Q: A glutamate on one of the target's helices sits in the middle of this site, ringed by nanobody side chains. The target is a bacterial TfoX C-terminal domain-containing protein, with this sequence: MKQNRKLIELRNIGKKIAVRLNEVGIFSENELRVIGPAEAHRMIKKKYANEVLPVCYYLYSFEGALKDKHWNEIDENRKRELRNQIS
The starting nanobody, numbered sequentially and not by an antibody scheme, is: QVQLVESGGGLVQPGGSLRLSCAASGSISKILLMGWYRQAPGKQRELVAHIYSDGEIYYADSVKGRFTISRDNAKNTVYLQMNSLKPEDTAVYYCNEITRRPGESSYGTGPTRLSWGQGTQVTVSS

Co-folded model of the target and the binder:
Amino acid sequence: MKQNRKLIELRNIGKKIAVRLNEVGIFSENELRVIGPAEAHRMIKKKYANEVLPVCYYLYSFEGALKDKHWNEIDENRKRELRNQIS
Amino acid sequence: QVQLVESGGGLVQPGGSLRLSCAASGSISKILLMGWYRQAPGKQRELVAHIYSDGEIYYADSVKGRFTISRDNAKNTVYLQMNSLKPEDTAVYYCNEITRRPGESSYGTGPTRLSWGQGTQVTVSS
């Protein structure tokens, strides 16, 4: 089923993060799902190259948002997998 | 490398129709998702419709039954047929495209690219 909630309605996604997703051209859950957590993180990091982007507020939060889980509930093996995708 | 060009916008009376086109050029990548968005003055850009590579379609509630998204794969073109237009449909309409670049070894996890067009103005006014 193709559900398309507003970004701010997704778990883990607050106003700041939703704005940053918008700034890189991502405006919907469907787009975030197709682009994927790692590429979304890289797109924001490219725009904010001089800022430290904590993986828990970006990478893991995007994964959790798409799976309806709080970011700290993501399995450690999956977290490692995600980190490898952005290194 | 992918360029998207929207066309077909214009001025139309309430109840009228317009057909928007968005032509993609320069792409060899696999198309995953194509879509239409709109942005009215002073408002945030909002999703109108998506069409996925498998043909599945999503419409925003505000346009269901009035707008139809379709694509012509041979021309790499996506269309938006807009019927029963209302003043609230007035906006700049943008198309976008998400593609996957060649070279991915793992299924479904390769790099993606998001591309946007420059927009076309639709004005619905009596």
How do they meet?

A: That glutamate is target E31, which hydrogen-bonds to binder Y37 and N96. Binder L32, L33 and I98 cover target V34, framework residues surround target F27, and CDR2 faces target K2, N4 and N30. All structures and binding outcomes here are computed, and none has been checked by experiment.

Q: What does L33V/Y58T/L114Y do to the binder?

A: Predicted affinity decreases sharply. L33 in CDR1 originally lies against target E31 and V34, Y58 in CDR2 against target N4, and L114 in CDR3 against target G25 and M43. The mutant has no reliable pose, so the loss cannot be traced to one mutation.

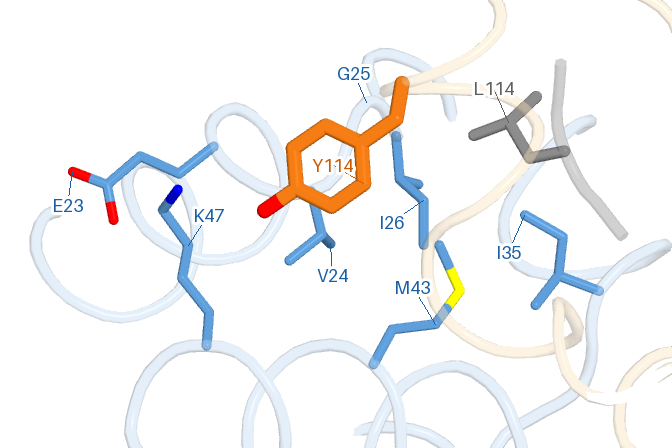
L114Y on the earlier pose near target G25 and M43, with the old side chain gray, the new one orange and target residues blue. Only one of the repeated predictions is pictured each time, with dashes for its possible hydrogen bonds; the text follows the consensus of the predictions, so the two can differ.

Q: And Y58R by itself?

A: The calculation strongly disfavors it. The tyrosine's contact with target N4 gives way to an uncertain pose. A flexible cation probably substitutes poorly for a flat ring, particularly near the target's positive K2.

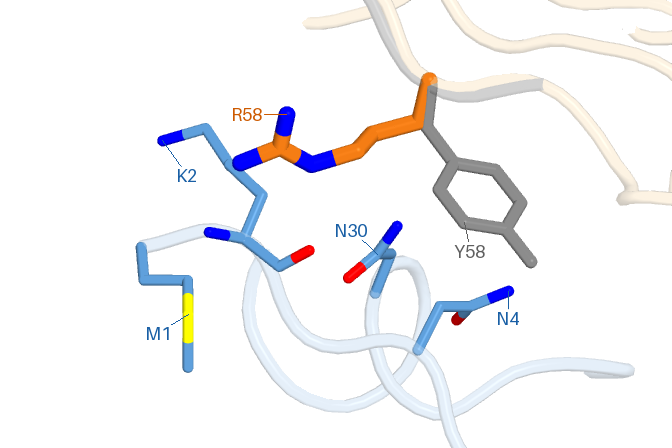
Y58R on the earlier pose, near target K2, N4 and N30.

Q: How about L33H/Y52T/I98K, across all three CDRs?

A: Predicted affinity falls steeply, and no dependable complex emerges. All three original side chains touch target V34, and Y52 also hydrogen-bonds to target N30. Polar replacements may leave that valine without a nonpolar partner.

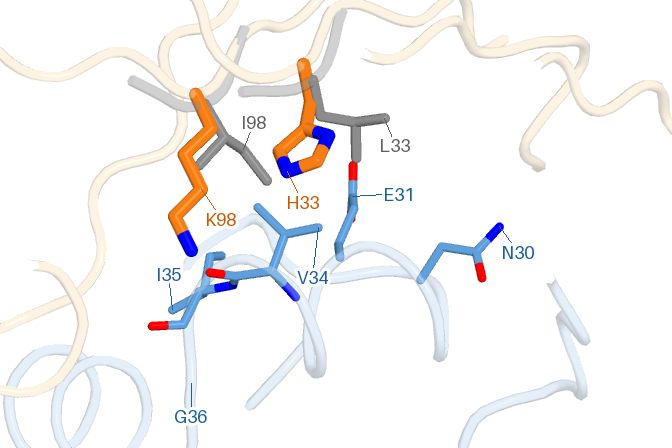
I98K and L33H on the earlier pose, near target E31, V34 and I35.

Q: What happens with Y52L/T109G/T112V?

A: Predicted affinity increases, and this becomes the running best. L52 keeps only packing against target N30. In CDR3, T109 has no steady partner, whereas G109 hydrogen-bonds through its backbone to target R42. V112 gives up threonine's bond to the target I35 backbone, but packs against target I35 and E39 and bonds to E39 through its own backbone. Binder R100 gains the backbone of target V34, while binder W116 leaves target G25. Glycine's flexibility and valine's nonpolar surface may help seat the loop, though no mutation is isolated.

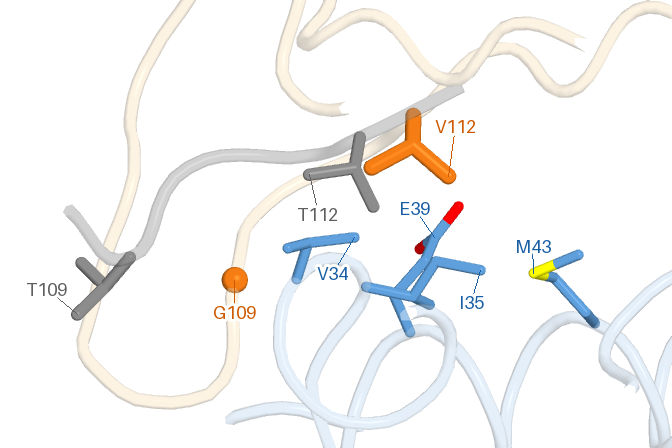
T112V and T109G near target I35, E39 and M43.

Q: What about Y107N, also in CDR3?

A: Predicted affinity is essentially unchanged, so it is not kept. The tyrosine only grazes target Q85, and the asparagine bonds to it through the backbone, which needs no particular side chain.

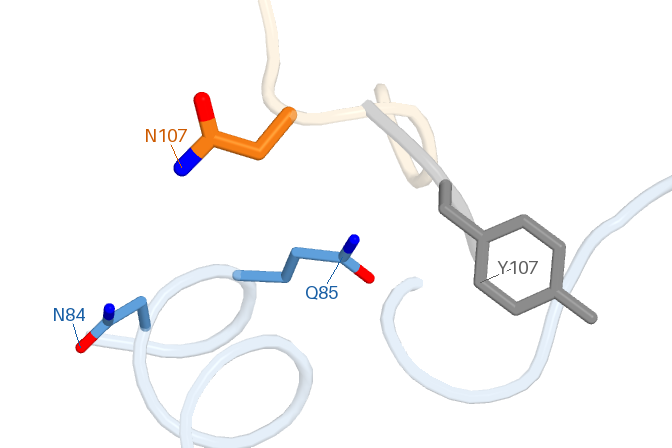
Y107N near target N84 and Q85, with the old binder laid onto the new pose.

Q: How does H50R/E56Y fare in CDR2?

A: It is heavily disfavored by the calculation, with no trustworthy pose. In the running best, H50 rests on target E31 and E56 brushes target K2. Arginine might seem a natural partner for glutamate, but it may be too long here, and E56Y also removes a charge complementary to the lysine.

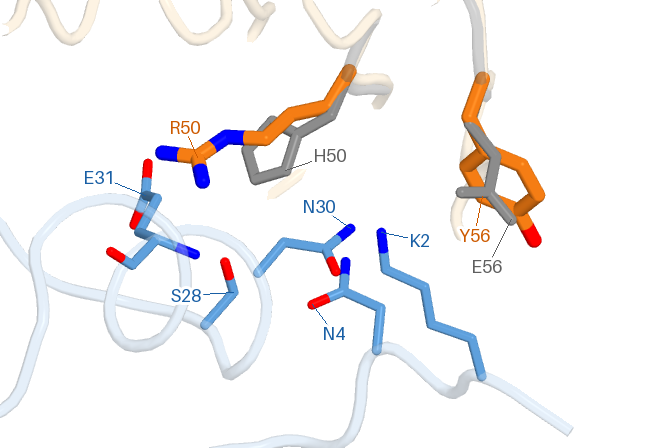
H50R and E56Y on the earlier pose, near target K2, N30 and E31.

Q: And Y58L/Y107K/G110L?

A: Predicted affinity decreases. Y58 packs against target N4 and N30, whereas L58 only skims target N4 and S28. K107 trades a glancing contact with target Q85 for a bond to the target S87 backbone, and position 110 drifts from target I35, E39 and R42 toward V34. The pose shifts, costing binder R100 and V112 their hydrogen bonds, which plausibly outweighs the new one.

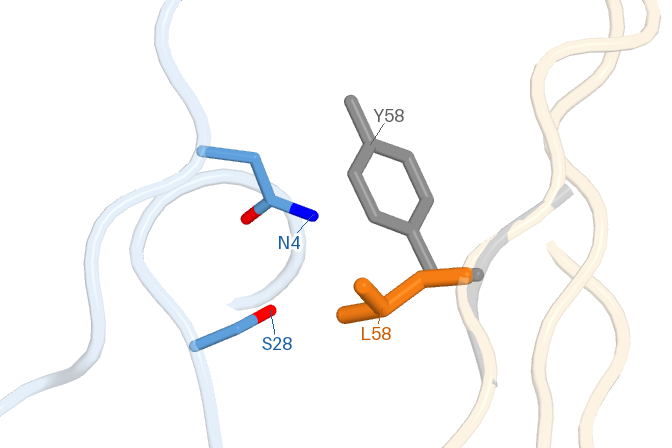
Y58L near target N4 and S28, with the old binder laid onto the new pose.

Q: What comes of S106P/Y107K/G108Q?

A: The calculation shows no real preference, and the running best stays. These CDR3 positions touch the target only lightly beforehand, all near its Q85, and afterward only Q108 still does. Binder R100 also loses its bond to target V34. This stretch appears fairly tolerant.

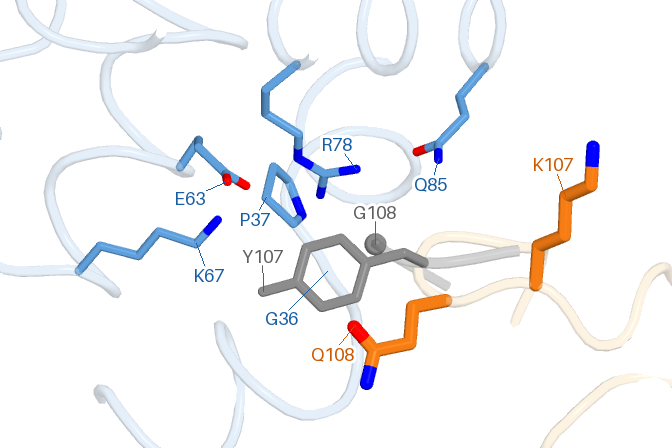
G108Q and Y107K near target P37, R78 and Q85.

Q: What does L52I/Y58L do?

A: There is a large decrease in predicted affinity. I52 hardly reaches target N30, where leucine packs, and L58 keeps target N4 but loses N30. Both mutations thin the cover over that asparagine, suggesting that shape matters more here than hydrophobicity alone.

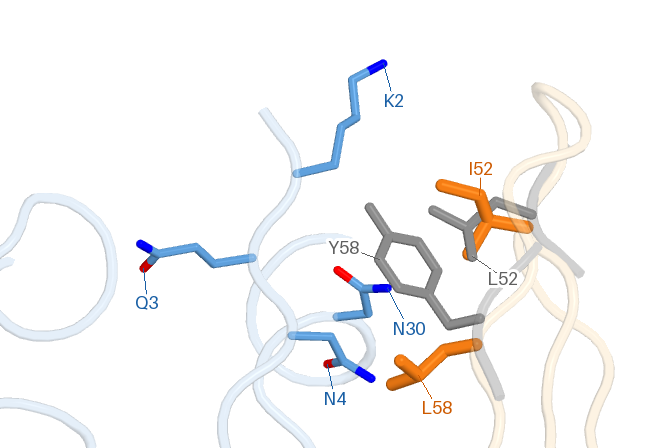
Y58L and L52I near target N4 and N30.

Q: And G108T?

A: Predicted affinity increases greatly, making this the running best. The glycine lightly touches target I35, G36, P37 and Q85, and the threonine only Q85, so direct contact does not explain it. Elsewhere, binder H50 gains a hydrogen bond to target E31, R100 to the target I35 backbone, and the Y107 backbone to target R78, while I98 leaves target E31. A branched residue may restrict the loop to a useful shape.

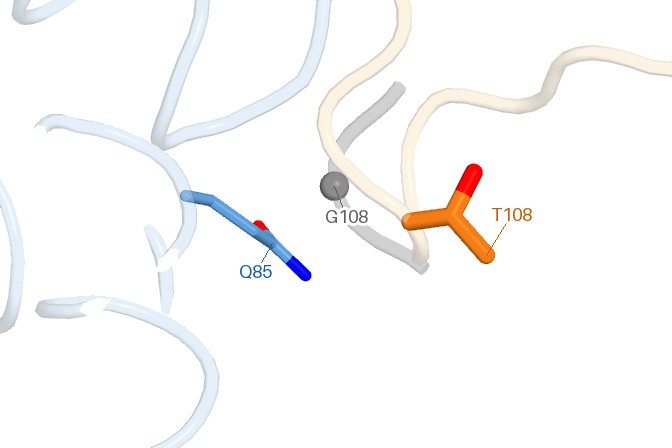
G108T near target Q85, with the old binder laid onto the new pose.

Q: How does G109P/P111D compare with that?

A: The calculation disfavors it by a wide margin. P109 packs against target A38, E39 and Q85 but loses the backbone bond to target R42, perhaps because proline constrains the turn. D111 loses proline's light contact with target E39 and R42. Binder H50 and L52 also come off target N30, although L33 and Y58 move onto it.

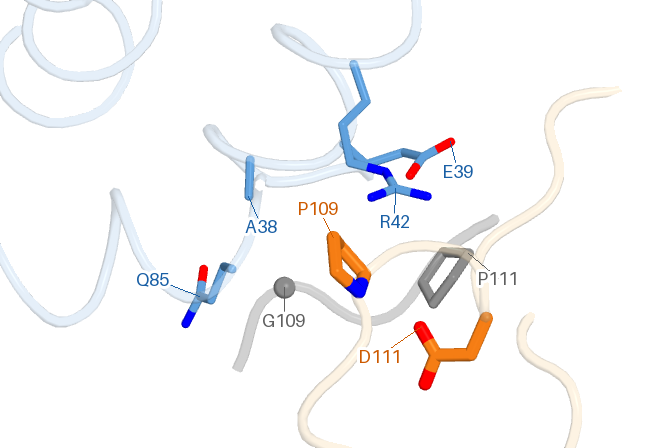
G109P and P111D near target A38, E39 and R42.

Q: What about Y107M/P111S?

A: Predicted affinity goes down. M107 retains the backbone bond to target Q85 but loses both bonding and packing with target R78, while S111 grazes the target much as proline does. The bonds from binder H50 to target E31 and R100 to target I35 also disappear. The tyrosine may matter more now that it lies against an arginine, though losing proline's stiffness could contribute.

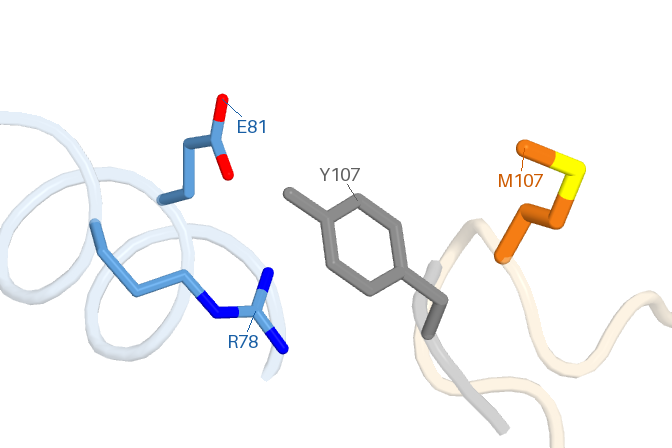
Y107M near target R78 and E81.

Q: And R101P in CDR3?

A: It is disfavored by the calculation. Neither residue holds a steady contact with the target, so the contacts offer no explanation. Proline might distort the backbone next to binder R100.

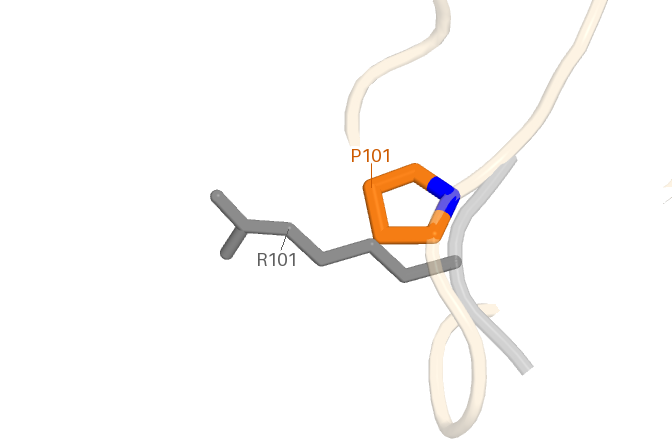
R101P, with no target residue close enough to be drawn.

Q: What does L32W/L33I do in CDR1?

A: Predicted affinity holds about level, and the pair is not kept. W32 lies against target V34 as leucine does, I33 adds V34 to its contact with target E31, and binder S106 bonds to the target R33 backbone. These nonpolar replacements seem to fit without adding much.

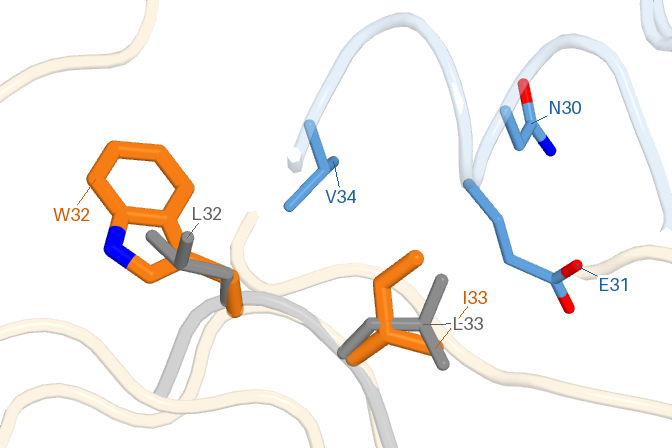
L33I and L32W near target E31 and V34.

Q: And L33F/R100K?

A: Predicted affinity drops substantially. F33 spreads from target E31 onto N30 and V34, but K100 loses arginine's bonds to the backbone of target V34 and I35. Binder H50 and Y107 also lose bonds to target E31 and R78. Lysine keeps the charge but lacks arginine's broad array of donors, a plausible cause, though the ring may also crowd its neighbors.

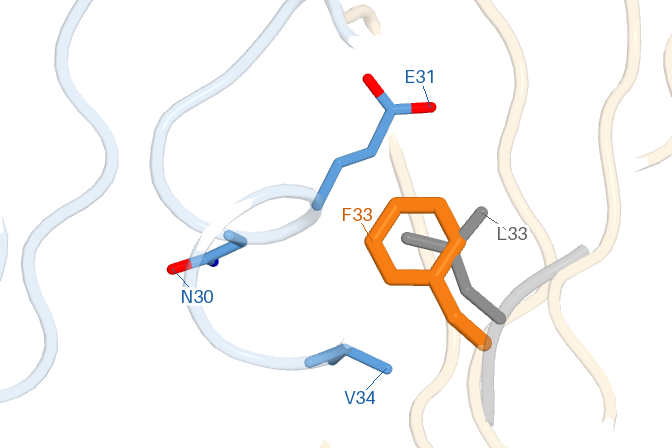
L33F near target N30, E31 and V34.

Q: What happens with E56S/R100L?

A: This pair is strongly disfavored by the calculation. S56 loses glutamate's contact with target K2, and L100, whose side chain cannot donate hydrogen bonds, releases the backbone of target V34 and I35. Binder N96 takes over from H50 in bonding to target E31. Both R100 replacements point to a need for arginine, though neither is made alone.

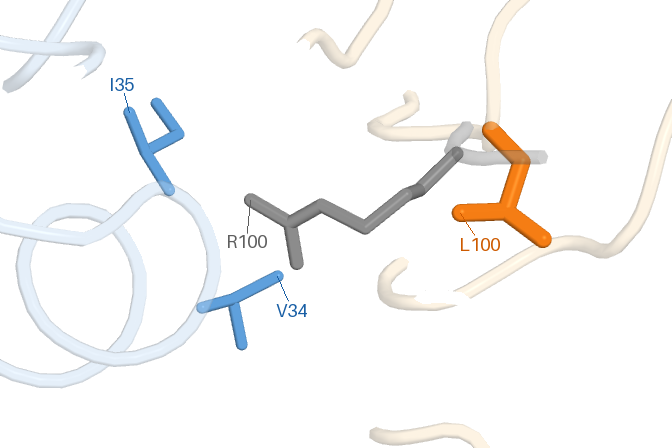
R100L near target V34 and I35.

Q: How about G109L/G110A?

A: A large decrease in predicted affinity follows. G109's backbone bond to target R42 goes, as do G110's light contacts with target I35, E39 and R42, and neither replacement finds a steady partner. Binder R100 loses target V34 too. The turn may need glycine's small size and backbone freedom.

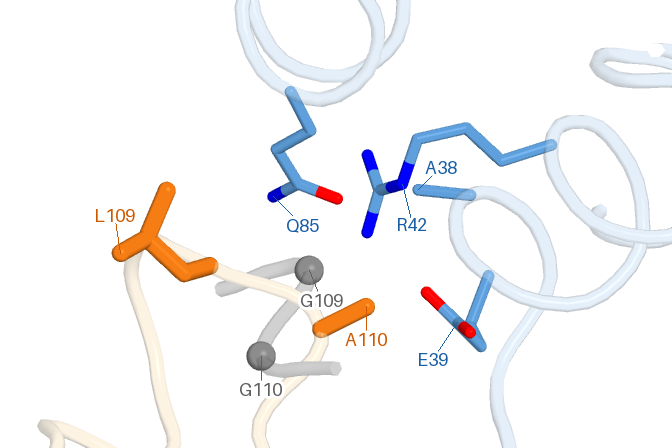
G109L and G110A near target E39 and R42.

Q: And H50L/Y58T/V112H?

A: Predicted affinity decreases greatly. H50 hydrogen-bonds to target N4, N30 and E31, which leucine can only brush. T58 still packs against target N4, but H112 loses valine's hold on target I35 and E39. The pose shifts and binder R100 loses its bonds. A nonpolar residue in a polar cluster and a polar one on a greasy patch probably both hurt.

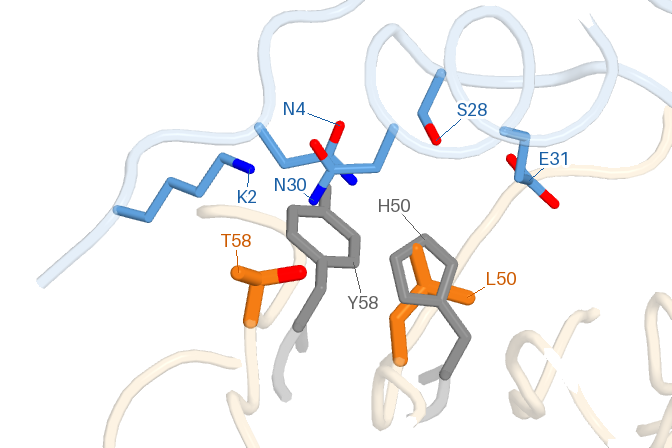
H50L and Y58T near target N4, N30 and E31.

Q: What does D54N/L114M do?

A: The calculation favors it, and it becomes the running best. Position 54 in CDR2 has no steady target contact before or after, and M114 keeps target G25 while losing target M43. The contacts do not explain the gain. Removing a negative charge near a positively charged target might help, but the mutations are not separated.

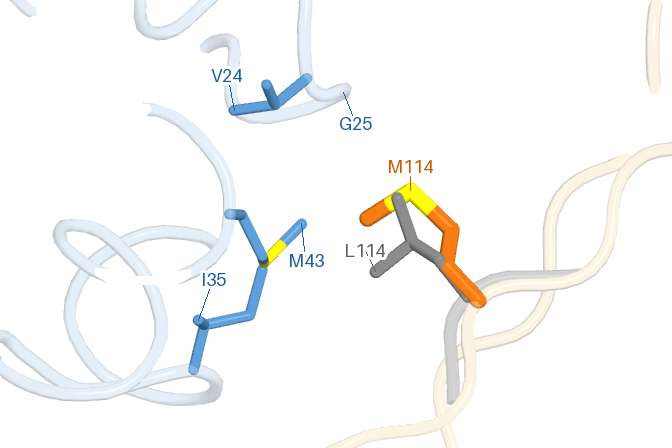
L114M near target G25 and M43.

Q: Which design is best overall?

A: That last mutant, which carries Y52L/D54N/G108T/T109G/T112V/L114M. Its predicted affinity is far above the start's, and its interface is modelled with confidence. Its sequence is: QVQLVESGGGLVQPGGSLRLSCAASGSISKILLMGWYRQAPGKQRELVAHILSNGEIYYADSVKGRFTISRDNAKNTVYLQMNSLKPEDTAVYYCNEITRRPGESSYTGGPVRMSWGQGTQVTVSS

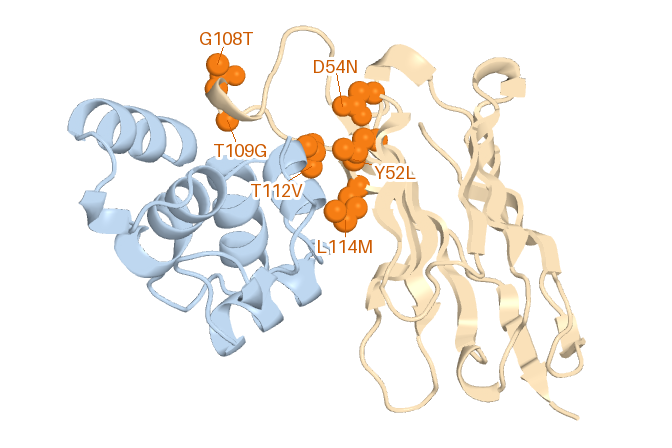
The final complex, with the target pale blue, the binder pale orange and side chains that differ from the start as orange spheres.

Q: So what does this target want from a binder?

A: The predictions favor a compact hydrogen-bonding residue, binder H50, at target N30 and E31, supported by Y37, L52 and the ring of Y58. They favor nonpolar cover for target V34 and I35 from binder L32, I98 and V112, and binder R100 bonded to the backbone of those same residues. The framework's Y37, R45 and W116 enclose target F27. In CDR3 they favor threonine at 108 and glycines at 109 and 110, with the loop's backbone reaching target E39, R42, R78 and Q85.

They disfavor arginine at binder 58 and proline at 101. With less certainty, because the mutations come in groups, they also disfavor shrinking Y58, replacing H50 or R100, filling the glycine turn, and putting polar side chains against target V34 and I35.